# A minibinder against a Methylorubrum RelE/ParE family toxin

The target was a type II toxin-antitoxin system RelE/ParE family toxin from Methylorubrum.

Target sequence: MKAFLPPDFAKRAAKEGVSDGSLREAVARADRGLIDAQLGLSLIKQRIPRRGQGRSGGFRTIVAYERGKLAVFLHIFAKNAKANLTEAETEALRALAGYLTRLSDEQLAQLASERGWRQIDDEPLEKDARQ

Starting binder: EEEEEEEEEFEEFPEEYRIVKFLIRLFRDLFDVVVKNGNEDLIEELIEFMEEIRKPFKKLGKKNNEEFREVLEEFMKELREFIERFRKRR

Here is the predicted structure of the unmutated complex.
């Protein structure tokens, strides 16, 4: 399973205090069949708990997702925001998710190396953080 | 004093516009990677995806403020120009 944060998502998640570990957990739940909302064939919504609070007070994230293969985080918002996706937004994200699941591993690696997408499923930061 | 039109102009958009801002930047990333790799089938699929979302984007521009609409139309022009260049090479 590969999981990616495009740069705009990564910047927003960091600004909101959402850790990579929380994002990995949301994908792990989806891999176990625990999907909070199925928005399309390759598009899901998952809950993200706030730091120091339960899941009911946290965030929601929209993820392009194919079980056992790919997760790309597309959008994040607080639970009490009025931001359910519009139909137009959902259609656009649905089409995008379908396209993203067809990218090759080489293309995903190039997105990470050349366009600043951050891969979080094989996070090397654990080695640096231990020191 | 803050300058909002440079690196942070998209991050200052209201919450409801963040999806479109995200999609615009994501499309540019996909352009770079997919075109460089030269896979004609995947490039054609990217073009089809771009054409498929054009209508939802146009609807979003009509409902939003003038500044957002101008950013969106600028992106849609960029998209159209890419499609024309690629299809002329076929």
């Amino acid at each position: 399973m590969k999981a990616f944060l495009p740069p705009d998502f990564a910047k927003r998640a960091a600004k909101e205090g959402v850790s990579d570990g929380s994002l990995r957990e949301a994908v792990a739940r989806a891999d176990r069949g625990l999907i909070d909302a199925q928005l399309g064939l390759s598009l899901i919504k998952q809950r993200i708990p706030r730091r120091g609070q339960g899941r009911s007070g946290g965030f929601r994230t929209i993820v392009a997702y194919e079980r056992g293969k790919l997760a790309v985080f597309l959008h994040i918002f607080a639970k009490n925001a009025k931001a359910n996706l519009t139909e137009a937004e959902t259609e656009a994200l649905r089409a995008l998710a379908g396209y993203l699941t067809r990218l090759s591993d080489e293309q995903l690696a190039q997105l990470a190396s050349e366009r600043g997408w951050r891969q979080i499923d094989d996070e090397p930061l654990e080695k640096d953080a231990r020191q | 004093e803050e300058e909002e039109e440079e690196e942070e102009e998209f991050e200052e958009f209201p919450e409801e516009y963040r999806i479109v801002k995200f999609l615009i930047r994501l499309f540019r990333d996909l352009f770079d990677v997919v075109v460089k790799n030269g896979n004609e089938d995947l490039i054609e699929e990217l073009i089809e995806f771009m054409e498929e979302i054009r209508k939802p984007f146009k609807k979003l521009g009509k409902k939003n403020n003038e500044e957002f609409r101008e950013v969106l139309e600028e992106f849609m022009k960029e998209l159209r120009e890419f499609i024309e260049r690629f299809r002329k090479r076929r």

All structures and binding outcomes here were computed, and none was measured experimentally.

## The flanks of the binder helices

The first step made the binder edits R28Q, E45W and L60F. In binder helix 3, E45 had lain against target Y99 and formed a salt bridge with target R102, while L60 grazed target E89. R28, in helix 2, had brushed target R115. The variant ranked lower, leaving the starting design as the current lead. It could not be placed on the target with confidence, so blaming the loss of E45's charge was only a guess.

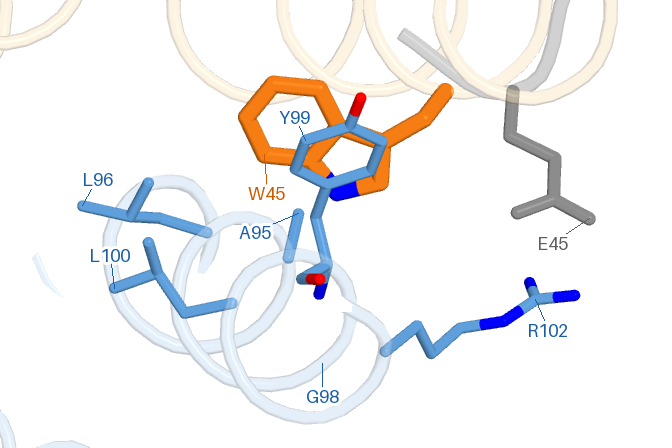
E45W near target Y99 and R102, with the variant laid onto the earlier pose (old side chain gray, new one orange, target residues blue). These views use one predicted model apiece and draw its polar contacts as dashes; the text follows the consensus of the predictions, so the two can differ.

Next came E15D, R25S and I53Y. In helix 2, E15 and R25 had formed salt bridges with target R12 and D8, respectively, and in helix 3, I53 had rested on target A92. The edits were predicted to impair binding and were dropped. The pose shifted: D15 only grazed target A81, S25 hydrogen-bonded to D8, and Y53 found no stable partner. Tyrosine may have been too bulky for the spot opposite A92.

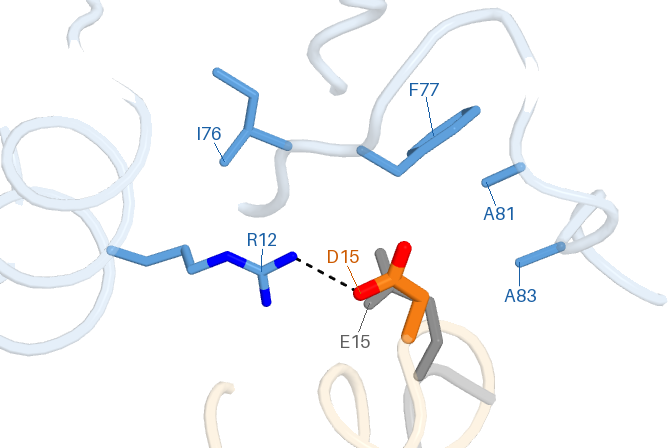
E15D near target R12, F77 and A81.

## Helix 2 opposite target P6, D8 and L74

F22A and N37S followed. Binder F22 had covered target P6 and L74, and N37 had hydrogen-bonded to target Q110. The variant ranked about level and was not kept. A22 barely reached target D8 and L74, while S37 bonded to target Q107 instead. The aromatic ring appeared dispensable.

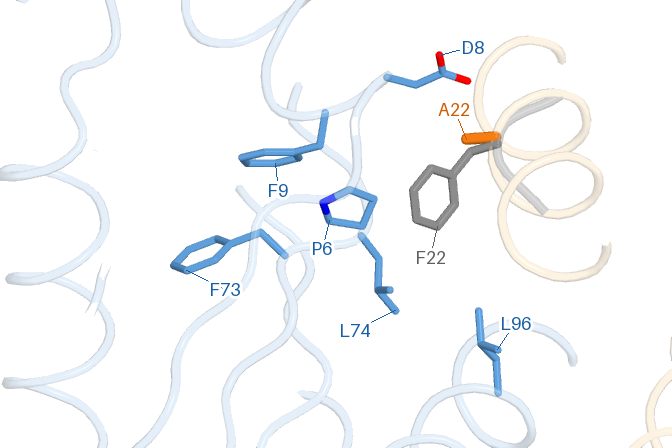
F22A near target P6, D8 and L74.

R18Q was paired with L23F. Binder R18 had touched target H75 and bonded to the backbone of I76, but also pressed against the like-charged R12. L23 had only skimmed target A92, L93 and L96. Predicted binding was essentially unchanged, and the current lead stayed. F23 settled onto that hydrophobic patch, while Q18 kept only a faint touch on R12. Gains and losses may have cancelled.

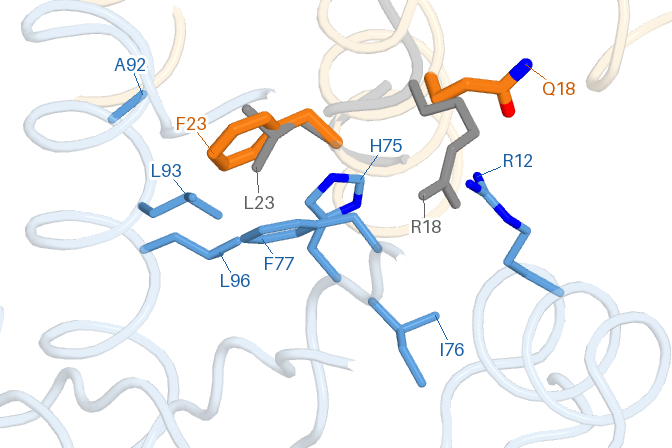
L23F and R18Q near target R12, H75, A92, L93 and L96.

The following step combined F22Y, R25K and D29A. Binder F22 had lain on target P6 and L74, and R25 had paired with D8. D29 had made a salt bridge with target R115 and a hydrogen bond to W117. The set was expected to hurt and was discarded. Y22 moved onto D8 and K25 preserved its salt bridge, but A29 merely leaned on R115. Losing the aspartate's polar bonds was a plausible cause.

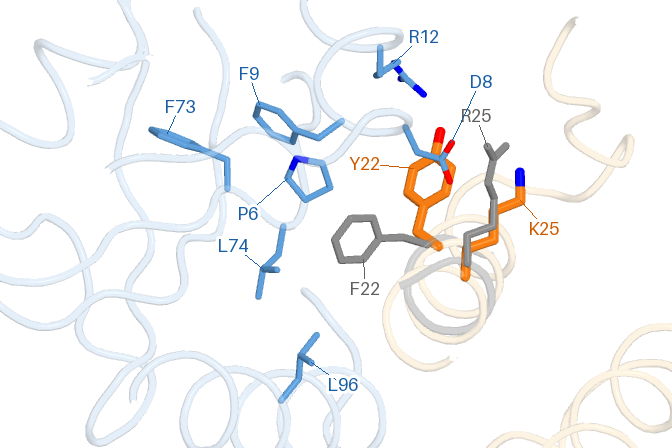
F22Y and R25K near target P6, D8 and L74.

## The surface around target Y99 and W117

L30M, E45S and F49Y came together. Binder L30 and E45 had both touched target Y99, with E45 also pairing with R102, and F49 had covered target A95 and L96. These edits were predicted to weaken binding and were not retained. M30 spread across target L96, Y99, L100, L103 and W117. S45 and Y49 hydrogen-bonded to R102, with Y49 shifting toward G98 and Y99. The broader packing perhaps failed to repay the lost salt bridge and position 49's departure from L96.

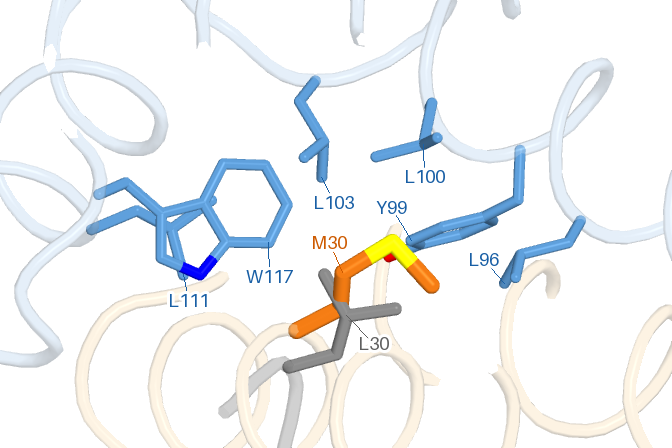
L30M among target L96, Y99, L100, L103 and W117.

Another step introduced R18D, D29Y and I53M. Binder R18 had met target R12, H75 and I76, D29 had bonded to R115 and W117, and I53 had sat on A92. The variant ranked far lower and was dropped. No reliable pose emerged to explain the result, although tyrosine could not have reproduced D29's salt bridge.

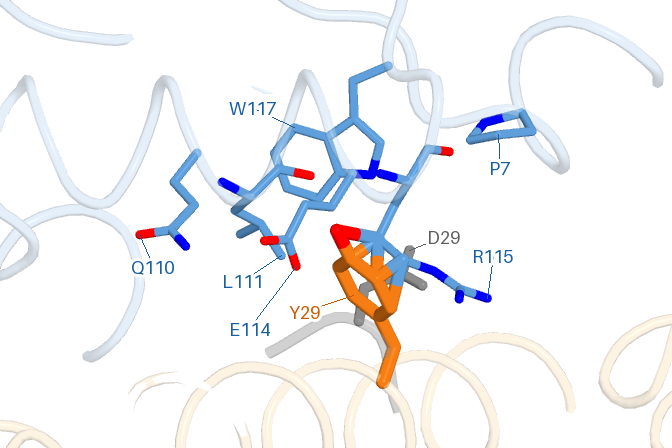
D29Y near target R115 and W117.

N37S then returned alongside L46F. Binder N37 had bonded to target Q110, and L46, in helix 3, had touched target Y99. The pair was predicted to improve binding, and the variant became the current lead. S37 had no lasting contact, while F46 stayed against Y99. Binder F27 and L30 gained target L96 and L111, respectively, though L42 left Y99. Aromatic packing on the tyrosine was an appealing explanation, since N37S had brought no gain alongside F22A, but L46F was never tested alone.

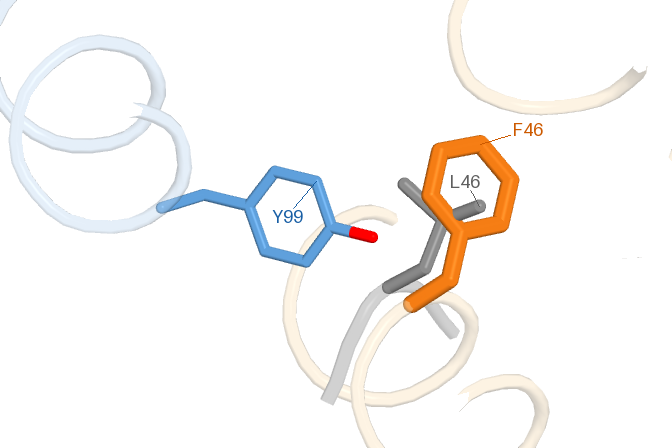
L46F beside target Y99.

## The charged rim and neighbouring positions

E1N, R25G and D32G were applied next. Binder E1 had no regular partner, whereas R25 and D32 had formed salt bridges with target D8 and R115, respectively. The ranking hardly moved, and the edits were set aside. N1 and G32 made no persistent contact, and G25 only brushed D8. Each old charge had also sat near a like one, R25 by target R115 and D32 by E114, which may have limited the worth of those bridges.

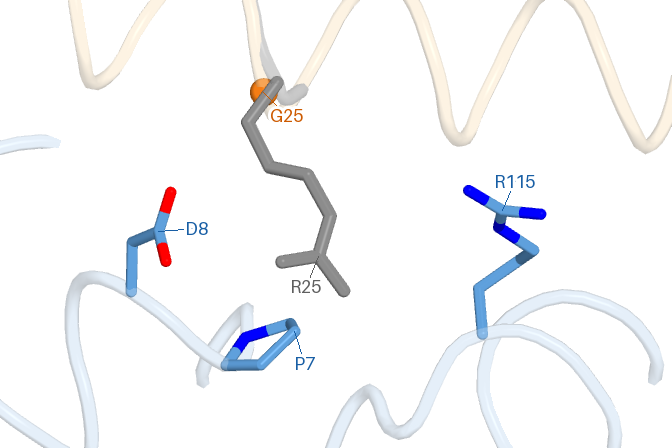
R25G near target P7, D8 and R115.

R18K, F22A and F49L made up the next step. Binder R18 had been near target R12, F22 had rested on D8, and F49 had covered A95, L96 and Y99. The set was expected neither to help nor to hurt, and was not adopted. K18 remained beside R12, A22 made only glancing contacts, and L49 held A95 and Y99. Leucine seemed an adequate substitute on this nonpolar surface.

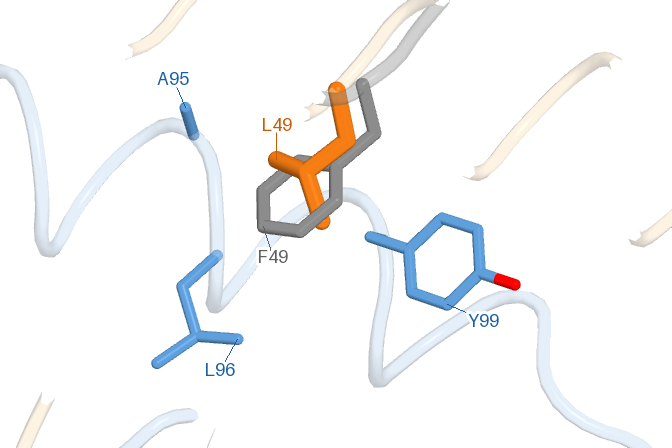
F49L against target A95, L96 and Y99.

Then came E4V, D29Q and L30V. Binder E4, in helix 1, had no steady partner. D29 had bonded to target R115 and W117, and L30 had touched Y99, L100 and L111. Binding was predicted to weaken, so the current lead stood. V4 stayed uninvolved, Q29 kept the hydrogen bond but lost the salt bridge, and the shorter V30 touched Y99 and W117. The result again suggested that position 29 needed its charge, though the change at 30 could also have mattered.

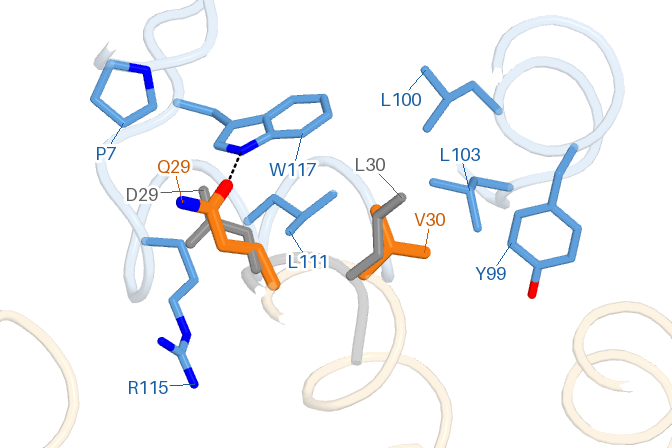
L30V and D29Q near target Y99, L100, R115 and W117.

E7D, E15H and L42I were tried together. Binder E7 had made no stable contact, E15 now lay on target K82, and L42 grazed Q107. The variant ranked about the same and was passed over. D7 and I42 behaved like their predecessors, while H15 lost touch with the target, implying that E15 contributed little.

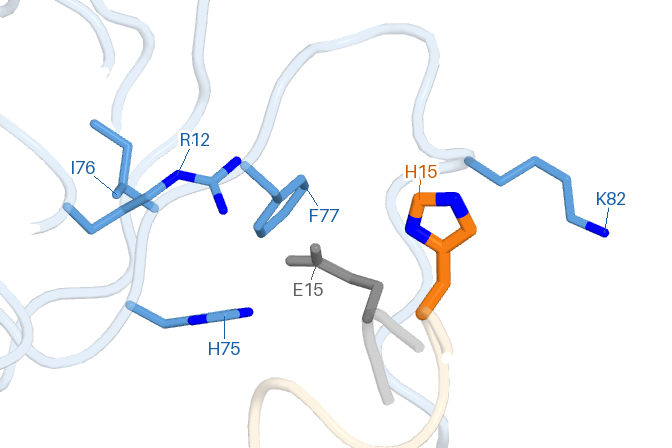
E15H near target R12, H75 and K82.

D32E and K36H altered helix 2, where D32 had paired with target R115 and K36 with target E114. Predicted binding held steady, and neither edit was kept. E32 still touched R115 and H36 skimmed E114, but both salt bridges were gone. Such peripheral pairs probably added little, as water competes well for exposed charges.

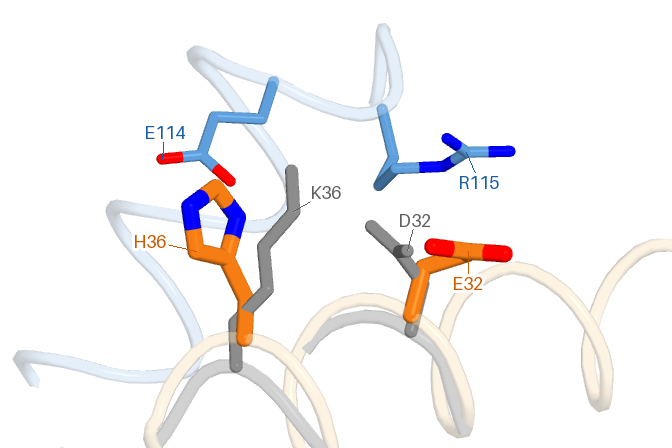
D32E and K36H beside target E114 and R115.

## Helix 2 along target H75, E89 and L96

E3G, F22A and L23I followed. Binder E3 had no consistent partner, F22 had lain on target D8, and L23 on L93. The variant ranked higher and became the current lead. G3 remained uninvolved, A22 lightly touched target L74 and H75, and I23 stayed on L93. The contacts did not explain the gain, and F22A had previously appeared in variants that ranked level.

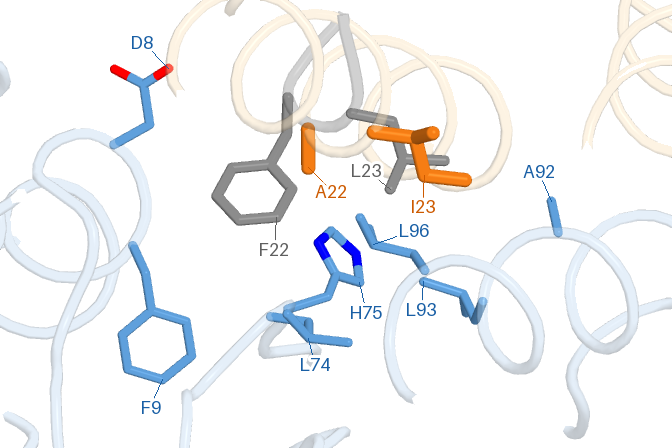
F22A and L23I near target D8, L74, H75 and L93.

The next step made I19L, A22M and P56Q. Binder I19 had touched target H75 and E89, and A22 had grazed L74 and H75. P56, in helix 3, had rested on E91 and A92. The edits were predicted to impair binding and were dropped. L19 added target L93, M22 reached D8 and L74, and Q56 traded A92 for A88. Binder L30 lost Y99 and I53 lost A95, hinting that the new side chains disturbed the fit elsewhere.

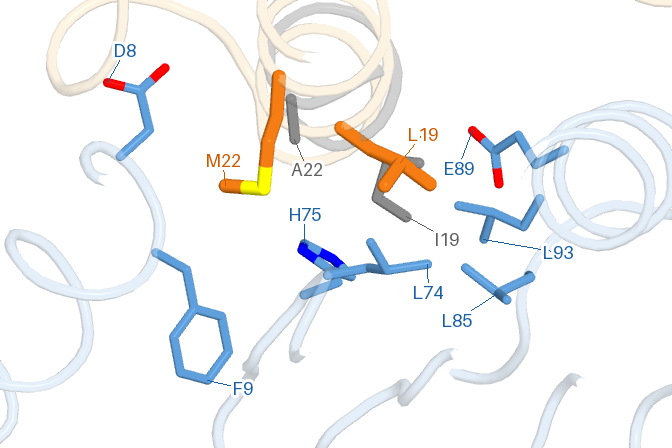
I19L and A22M near target D8, L74, H75 and L93.

E16T, L26V and F49L were then combined. Binder E16 had barely reached target K82 and E89, L26 had touched P6, L74, L96 and W117, and F49 had covered A95, L96 and Y99. The set was predicted to strengthen binding and gave the new current lead. T16 hydrogen-bonded to E89, V26 gave up only L74, and L49 kept the same partners. Binder I23 gained A92 and L96, and F27 regained L96. Replacing an acid near E89 with a hydrogen-bond donor may have helped, as may closer seating by smaller side chains, but no edit was isolated.

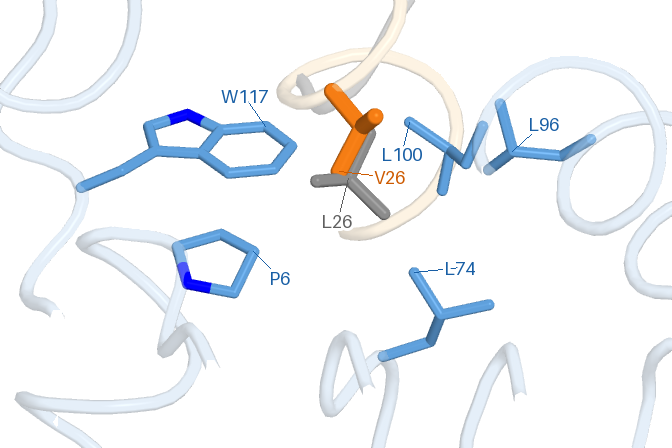
L26V near target P6, L74, L96 and W117.

F10R, E15F and L60I came next. Binder F10 had no steady partner and L60 had touched target A88. In the current lead, E15 had bonded to R12 and H75 and lain on F77 and K82. The variant ranked about level and was not kept. R10 stayed uninvolved, I60 added target E89, and F15 lay on F77, A83 and L85. Nonpolar packing may have offset the lost polar bonds.

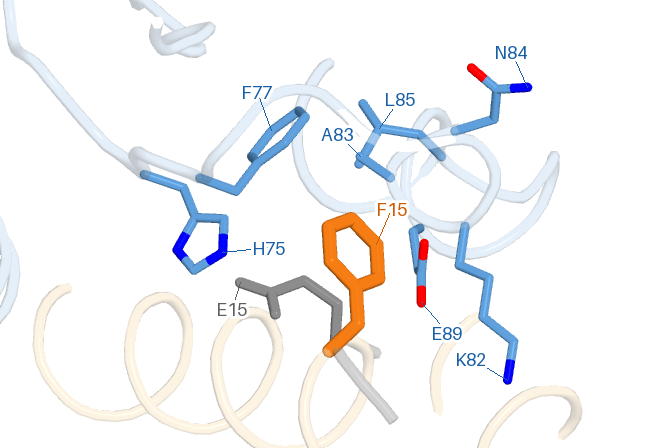
E15F near target F77, A83 and L85.

## The interface as a whole

The best design carried E3G, E16T, F22A, L23I, L26V, N37S, L46F and F49L. It ranked far higher than the start, with a confidently predicted interface.

Final binder: EEGEEEEEEFEEFPETYRIVKAIIRVFRDLFDVVVKSGNEDLIEEFIELMEEIRKPFKKLGKKNNEEFREVLEEFMKELREFIERFRKRR

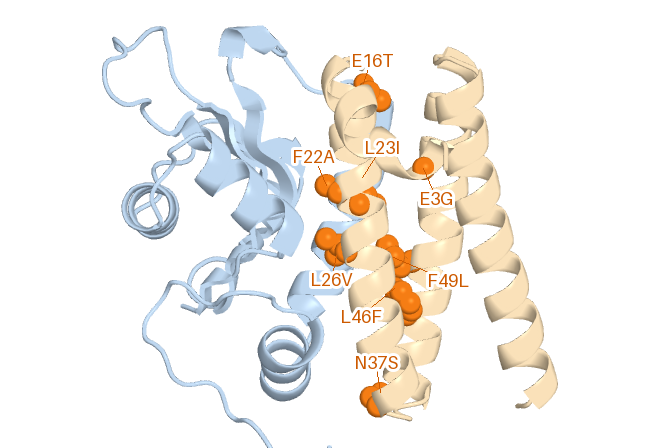
The final complex, with the target pale blue, the binder pale orange and side chains that differ from the start as orange spheres.

The predictions favored a hydrophobic core over target A92, L93, L96, Y99 and W117. It was built from aliphatic binder residues at 19, 23, 26, 30, 49 and 53, with phenylalanine at 27 and 46, while alanine sufficed at 22. Around it, they favored D29 against target R115 and W117, E45 against R102, and T16 against E89. The salt bridges from binder positions 15, 25, 32 and 36 appeared expendable.

The edits to avoid were those that removed the acid at binder position 29 or 45, or replaced L30 or I53, since every such variant ranked lower. Those edits always came with others, so each warning remained an inference.